A binder for this site has to meet two kinds of surface at once. The target, the SqdX protein from an unclassified Faecalibacterium, presents helices on which charged and polar side chains lie beside alanines, leucine and tryptophans. Covering nonpolar groups releases water, but burying a charge without a partner is costly.

The target sequence is: MTVEDRQKCRAALWHWKLIERQTDPRNLSWAQALRRTAAYYERRDPIRAGILKERYRRHRTEEQVLEELHIGRTTYQKANTDLMSTLAVYAAQEGAL

The binder is a nanobody (VHH), starting as: QVQLVESGGGLVQAGGSLRLSCAASGSILSIEYMGWYRQAPGKQRDFLAVIVTGSLTFYADSVKGRFTISRDNAKNTAYLQMNSLKVEDTAVYYCAAVLEGDSMRLYWGQGTQVTVSS

Predicted starting complex, target first:
Amino acid sequence: MTVEDRQKCRAALWHWKLIERQTDPRNLSWAQALRRTAAYYERRDPIRAGILKERYRRHRTEEQVLEELHIGRTTYQKANTDLMSTLAVYAAQEGAL
Amino acid sequence: QVQLVESGGGLVQAGGSLRLSCAASGSILSIEYMGWYRQAPGKQRDFLAVIVTGSLTFYADSVKGRFTISRDNAKNTAYLQMNSLKVEDTAVYYCAAVLEGDSMRLYWGQGTQVTVSS
Repeated sequence: MTVEDRQKCRAALWHWKLIERQTDPRNLSWAQALRRTAAYYERRDPIRAGILKERYRRHRTEEQVLEELHIGRTTYQKANTDLMSTLAVYAAQEGAL
Repeated sequence: QVQLVESGGGLVQAGGSLRLSCAASGSILSIEYMGWYRQAPGKQRDFLAVIVTGSLTFYADSVKGRFTISRDNAKNTAYLQMNSLKVEDTAVYYCAAVLEGDSMRLYWGQGTQVTVSS
């Protein structure tokens, strides 16, 4: 994943609630990529699903997320890397990347 | 550490246009994205627009179609072109930035007043 792609994925995650309300075609592709990313983890990985909810939709602080999910910082950082990689794959498939 | 300076605010008649600028400076600048917010008296600070390196943009519904965010990467400057201004657009407008590698920490400018008269 390139530096630019990582920046786009982080911005898309952080602005998820706004993006899902957009009618701009470029943002519709991001909205679909975000939905697919969430769907991939929802029944498969409660840690990554929890980060999507608590960090990126509710904008809780990192410390609040670590406490809520009962995970350490290393686990959190790896999970975020995985989230961005999965989002990048779906974003490329949707034509947003 | 980054410092943000907004400019371009002022008094404008309804239906008019205004262009805001936000210049970012600092010893080492690795800005992930820049955005604009506003705060009217007695209201919460509202998100308006954000631009990421490489032209990805997001807008609040209240300004979509009227406001355009852009960025000059060489100058580390973001712009907000505001068209078809309404009295309800009267507010203090704030620039914000997120640095690469920073866990969504927003750096804020001091704000610039925009007043739209009828």

Residues are numbered sequentially along each chain, not by an antibody scheme. Every structure and outcome here is computed, and none is measured. Each step tests one or more swaps in the binder against the best design so far.

## Step 1: Position 33

What does Y33I do to predicted binding? Decline.

The binder's Y33, in CDR1, rests against the target's A11. With isoleucine, the complex can no longer be placed reliably. A short, branched side chain may be unable to cover the helix as a flat ring does. The starting design stays.

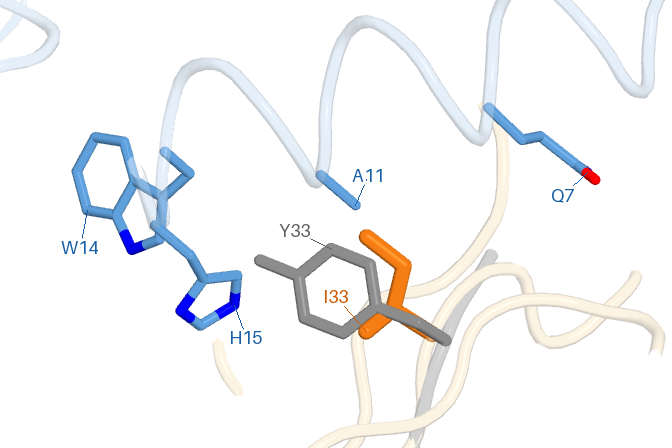
Y33I laid onto the earlier pose near target Q7, A11, W14 and H15, with the old side chain gray, the new one orange and target residues blue. In every panel, a dashed line is a polar contact in that particular model; a bond that most other predictions lack is treated as absent in the text.

## Step 2: Positions 52, 54 and 58

Does V52I/G54L/F58L favor binding in the model, or disfavor it? It disfavors it.

All three lie in CDR2. Beforehand, V52 sits against the target's Q7 and K8, G54 grazes E4 and K8, and F58 spreads across A11, A12, H15, I19 and N27. The variant has no dependable modelled arrangement. Crowding at 52 or 54 and loss of the ring at 58 are all plausible causes, and none of the swaps is kept.

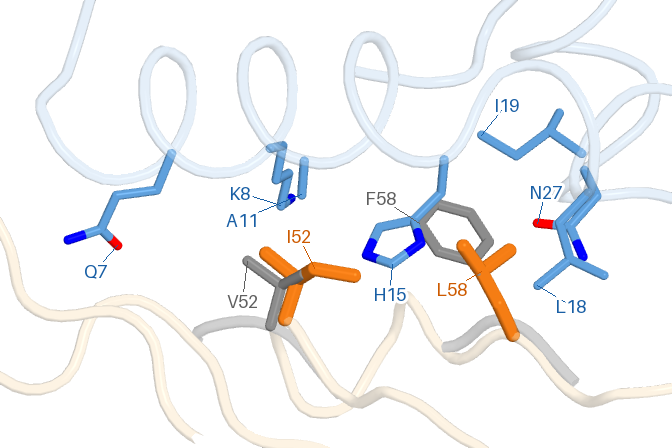
F58L and V52I with target Q7, K8, A11, H15, L18, I19 and N27.

## Step 3: Positions 50, 56 and 58

How does V50D/L56R/F58L look for binding? Poor, as predicted binding deteriorates.

In CDR2, V50 originally meets the target's H15, and L56 lies against K8 and W30. These swaps put charges at both nonpolar positions, including an arginine near a target lysine, while again removing the F58 ring. The docking becomes uncertain, so the set is dropped with no single cause identified.

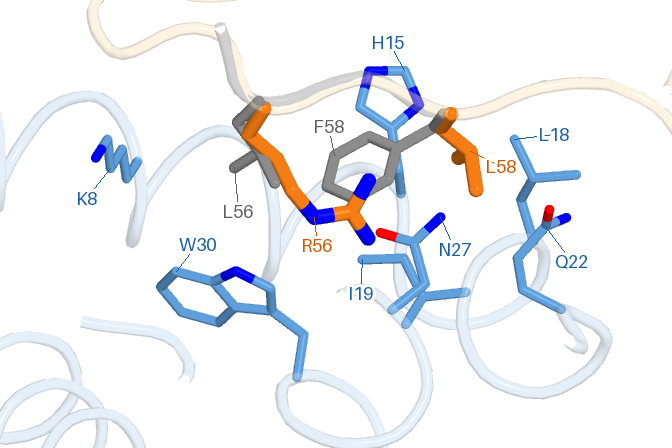
F58L and L56R laid onto the earlier pose near target K8, H15, I19, N27 and W30.

## Step 4: Position 58

If F58P were the only difference from the best design so far, would predicted binding remain the same? No, it would decrease.

This isolates position 58, and the model finds no convincing fit. Proline probably cannot cover the target from A11 to I19 as phenylalanine does. It also restricts the backbone, so the loss could involve folding as well as contact. F58 stays.

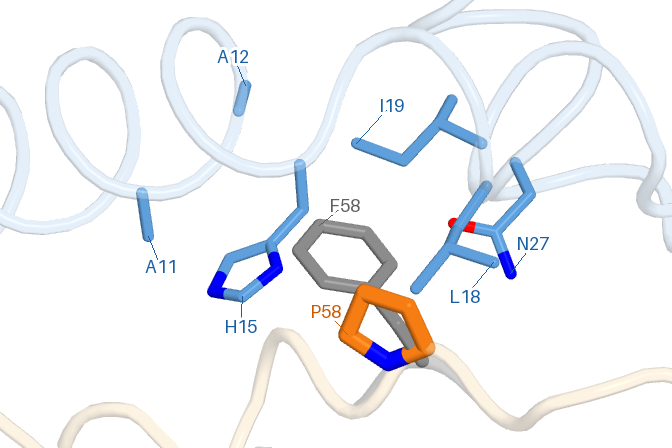
F58P with target A11, A12, H15, L18, I19 and N27.

## Step 5: Positions 32, 56 and 58

What is the expected outcome of E32D/L56T/F58M? Binding is likely impaired.

E32, in CDR1, starts out touching the target's Q7 and forming a salt bridge with R10. Aspartate keeps the charge with less reach, threonine offers less nonpolar surface to the target's K8 and W30, and methionine replaces the ring at 58 with a flexible chain. The resulting complex is too uncertain to show which matters, and all three are discarded.

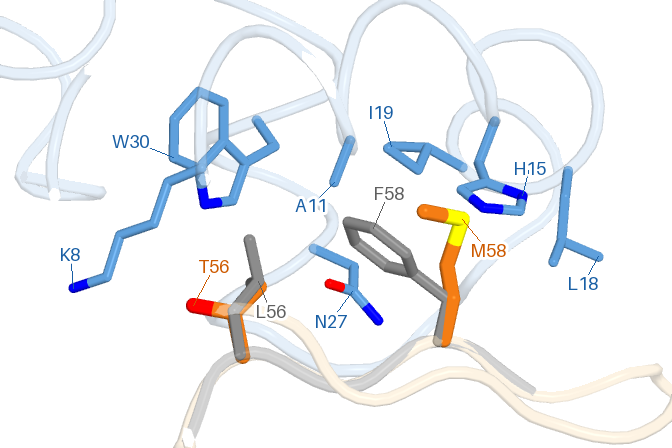
F58M and L56T laid onto the earlier pose near target K8, A11, H15, I19, N27 and W30.

## Step 6: Position 58

How does predicted affinity change with F58S? It falls.

Serine lacks proline's backbone restriction, yet it too leaves the binding geometry unresolved. Together, the two single swaps suggest that the broad contact of F58 with the target's A11, A12, H15 and I19 helps anchor the binder. The starting design remains the best so far.

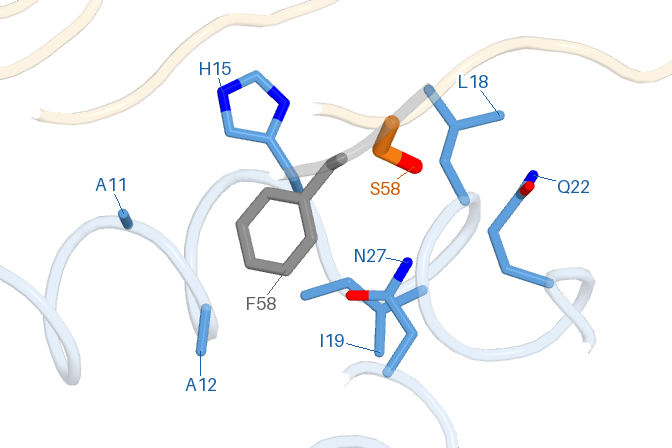
F58S with target A11, A12, H15, I19 and N27.

## Step 7: Positions 56, 59 and 102

What predicted effect does L56F/Y59Q/D102Q have on binding? None.

F56 meets the target's K8 and W30, as leucine did. At 59 in CDR2, a backbone hydrogen bond to the target's Q22 gives way to glancing contact. At 102 in CDR3, a backbone bond to the target's R10 disappears, and the framework's K64 also loses its bond to the target's T23. These bonds may be dispensable, or the larger ring may offset their loss. Nothing is carried forward.

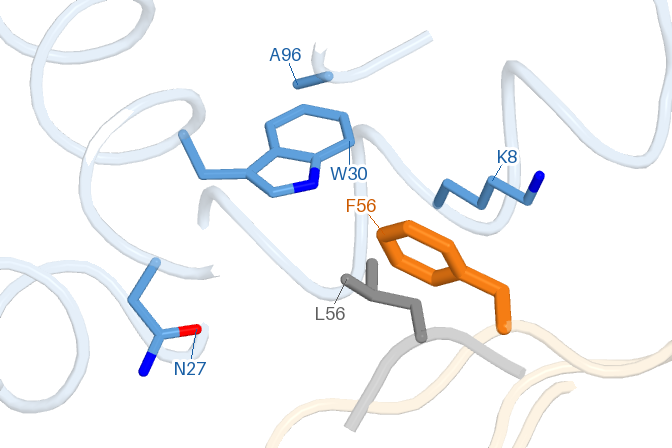
L56F with target K8, N27, W30 and A96.

## Step 8: Positions 56, 57 and 102

Does the prediction favor or disfavor L56F/T57D/D102S? It favors it.

F56 now reaches the target's A11 as well as K8 and W30. In CDR2, T57 only brushed the target's R26 and N27, whereas D57 forms a salt bridge with R26. S102 gives up the backbone bond to the target's R10, but the binder's E100 gains a salt bridge with R6. Meanwhile, F58 loses contact with the target's A11, A12 and N27.

The new charge pairs may outweigh the losses, although no swap can be credited alone. All three are kept.

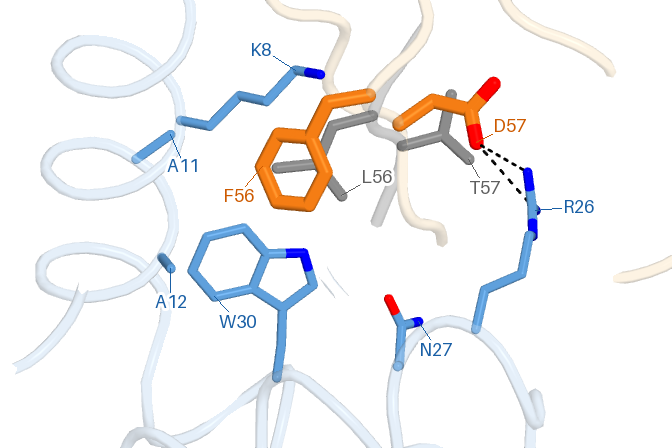
L56F and T57D with target K8, A11, A12, R26, N27 and W30.

## Step 9: Position 55

What are the prospects for S55A? Poor, with binding expected to weaken.

This CDR2 residue is peripheral: serine skims the target's E4, and alanine skims E4 and K8. Farther away, F58 regains the target's N27, but Y33 and F58 lose H15, and E100 loses its bridge to R6. The local contacts do not explain these shifts. S55 stays.

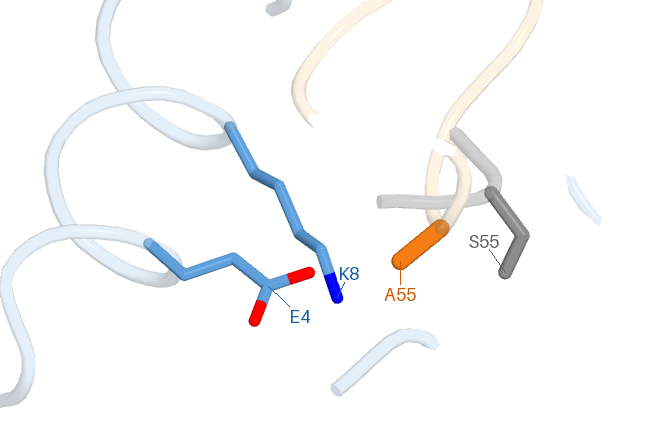
S55A with target E4 and K8.

## Step 10: Position 53

With T53N as the only change, would modelled binding hold steady? No, it would drop.

T53, in CDR2, makes only faint contact with the target's E4 and K8. Asparagine forms a hydrogen bond to the target's Q7, while the binder's V50 loses contact with H15. An exposed hydrogen bond competes with water and may be worth less than the lost packing. T53 stays.

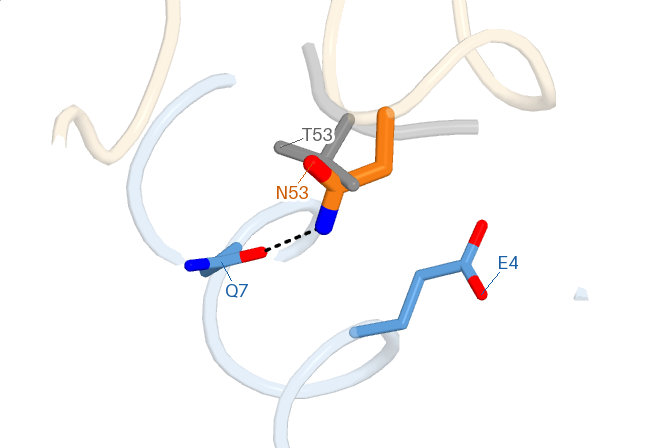
T53N with target E4 and Q7.

## Step 11: Position 58

What binding outcome is expected from F58W? It is likely worse than the best design so far.

In this design, F58 lies against the target's H15, L18 and I19. Tryptophan keeps I19, reaches A11 and A12 and hydrogen-bonds to N27, but leaves H15 and L18. The bridge from the binder's E100 to the target's R6 also goes. With F56 and D57 beside it, the larger ring seems to trade contacts at a net cost, and it is not adopted.

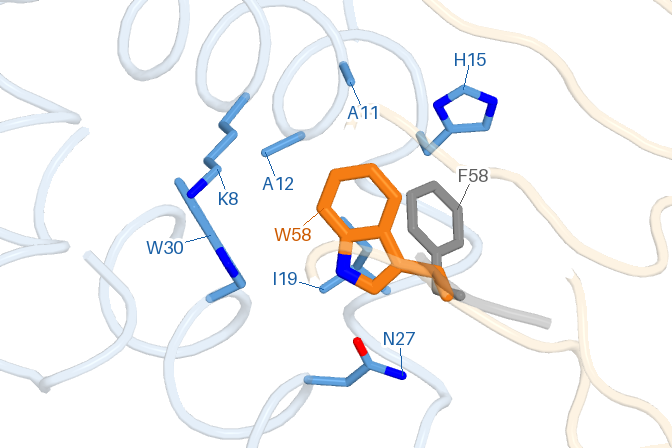
F58W with target K8, A11, A12, H15, I19, N27 and W30.

## Step 12: Position 33

Which way does Y33F move predicted affinity? It rises.

Phenylalanine keeps the tyrosine's current contacts with the target's A11 and H15 and adds R10. In CDR3, M104 gains a backbone hydrogen bond to the target's R55, and L106 settles against W14. Taken with Y33I, this suggests that the ring is useful, while the hydroxyl may obstruct a close fit or be costly to bury. F33 is kept.

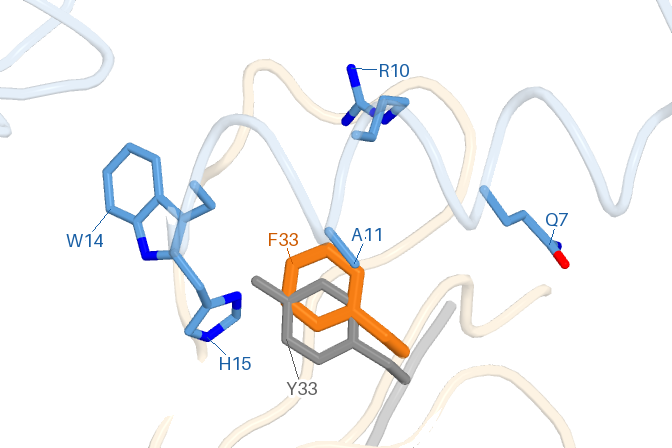
Y33F with target Q7, R10, A11, W14 and H15.

## Step 13: Position 32

What is the computed effect of E32D on binding? Improvement.

Glutamate touches the target's Q7 and R10 and forms a salt bridge with R10. Aspartate bridges both R6 and R10 and hydrogen-bonds to Q7. The binder's L99 gains a backbone bond to R10, although S55, F56 and F58 each shed some contact.

The shorter side chain appears to place its charge better between the arginines. This hints that the trouble in step 5 came from the accompanying swaps, though the background differs. D32 is kept.

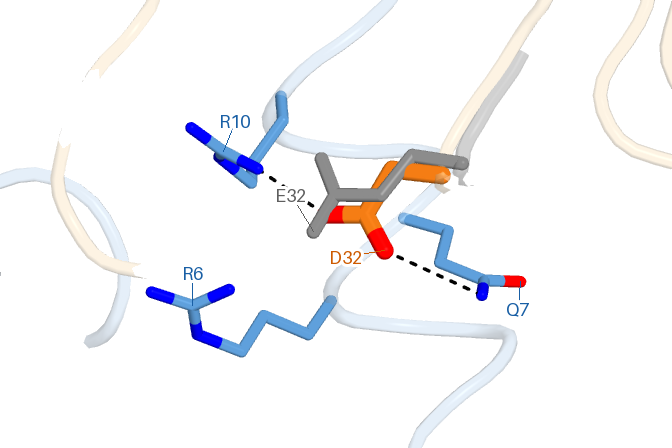
E32D with target R6, Q7 and R10.

## Step 14: Positions 56, 57 and 59

Is binding predicted to gain or suffer from F56E/D57N/Y59W? It suffers.

F56 covered the target's K8, A11 and W30, whereas glutamate finds no lasting partner, even with the lysine nearby. N57 gives up the salt bridge to the target's R26, and the backbone bond at 59 moves from Q22 to N27. New contacts from the binder's Y37 and F58 evidently do not compensate. Lost nonpolar cover and lost charge pairing could both contribute, and the set is dropped.

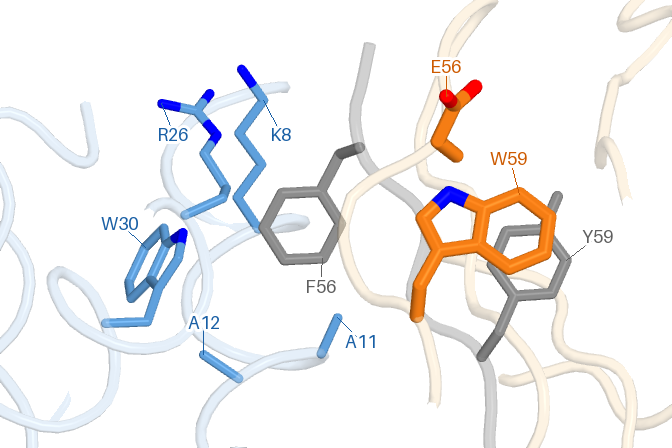
Y59W and F56E with target K8, A11, A12, R26 and W30.

## Step 15: Position 32

How does D32L look for binding? Very poor, with a large predicted loss.

Leucine still touches the target's Q7 and R10, but it cannot form the salt bridges to R6 and R10 or the side-chain hydrogen bond to Q7. The binder's F33 and L99 also lose their contacts with R10, and scattered gains elsewhere fall short. Since leucine is similar to aspartate in shape, the carboxylate is probably what matters. D32 stays.

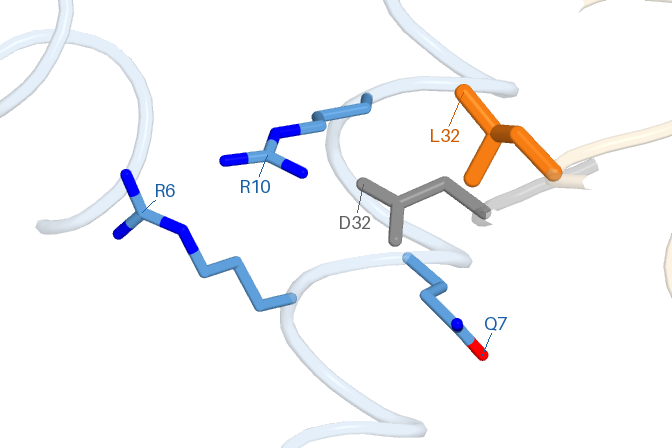
D32L with target R6, Q7 and R10.

## Step 16: Positions 56, 57 and 58

If F56L/D57T/F58W were the only difference, would predicted binding stay the same? No, it would increase.

Positions 56 and 57 return to their starting residues. L56 keeps the target's K8 and W30 but releases A11, and T57 gives up the R26 salt bridge. F58 was touching the target's I19, N27 and W30. Tryptophan now covers A11, A12, I19 and W30 and hydrogen-bonds to N27.

F58W alone lowered predicted binding in step 11, so context seems to matter. The smaller L56 may leave room for the larger ring, but positions 32, 33 and 57 also differ between the two tests. All three swaps are kept.

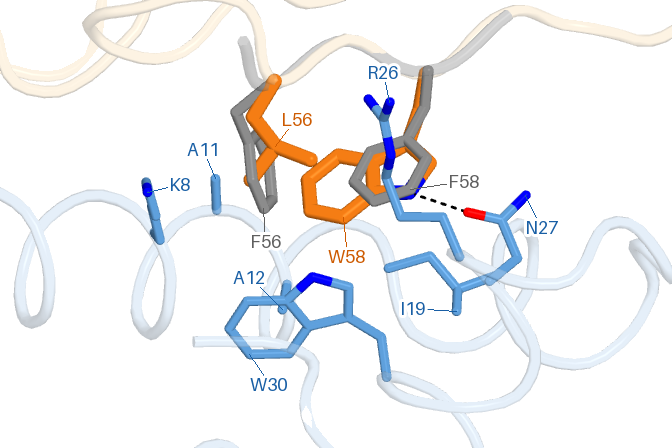
F58W and F56L with target K8, A11, A12, I19, R26, N27 and W30.

## What the target wants

The best design overall comes from step 16 and differs from the start by E32D/Y33F/F58W/D102S. Its interface is modelled with confidence, and its predicted binding is far better than that of the start.

Its sequence is: QVQLVESGGGLVQAGGSLRLSCAASGSILSIDFMGWYRQAPGKQRDFLAVIVTGSLTWYADSVKGRFTISRDNAKNTAYLQMNSLKVEDTAVYYCAAVLEGSSMRLYWGQGTQVTVSS

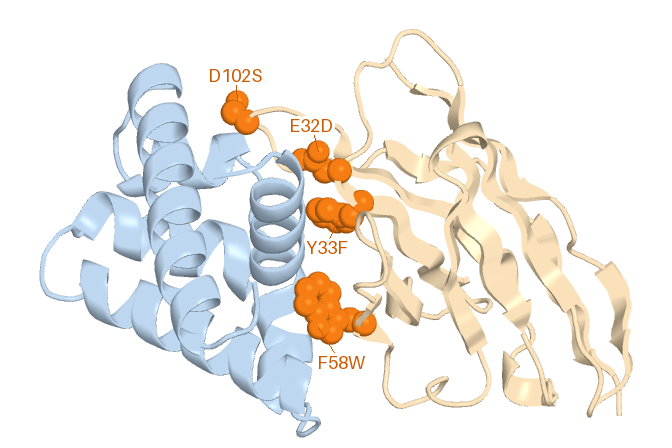
The whole final complex, with the target pale blue, the binder pale orange and the side chains that differ from the start as orange spheres.

The predictions favor an acidic residue beside a broad nonpolar face. Binder position 32 does best with aspartate, paired with the target's R6, Q7 and R10. Position 33 prefers phenylalanine, against R10, A11, W14 and H15. Position 58 wants an aromatic ring near the target's I19, and position 56 a sizeable nonpolar side chain against K8 and W30. These two are best chosen together: W58 comes out ahead in the design with L56 and T57, while the salt bridge from 57 is optional.

The binder's F47, V50 and V52 extend that face. CDR3 adds backbone hydrogen bonds around the target's R10 and places M104 and L106 against W14. These residues and S102 were never tested alone.

The predictions argue against a nonpolar residue at 32, isoleucine at 33, a nonaromatic residue at 58, and the swaps S55A and T53N. Charges at 50 and 56 also look unwise, although they were tried only alongside other swaps.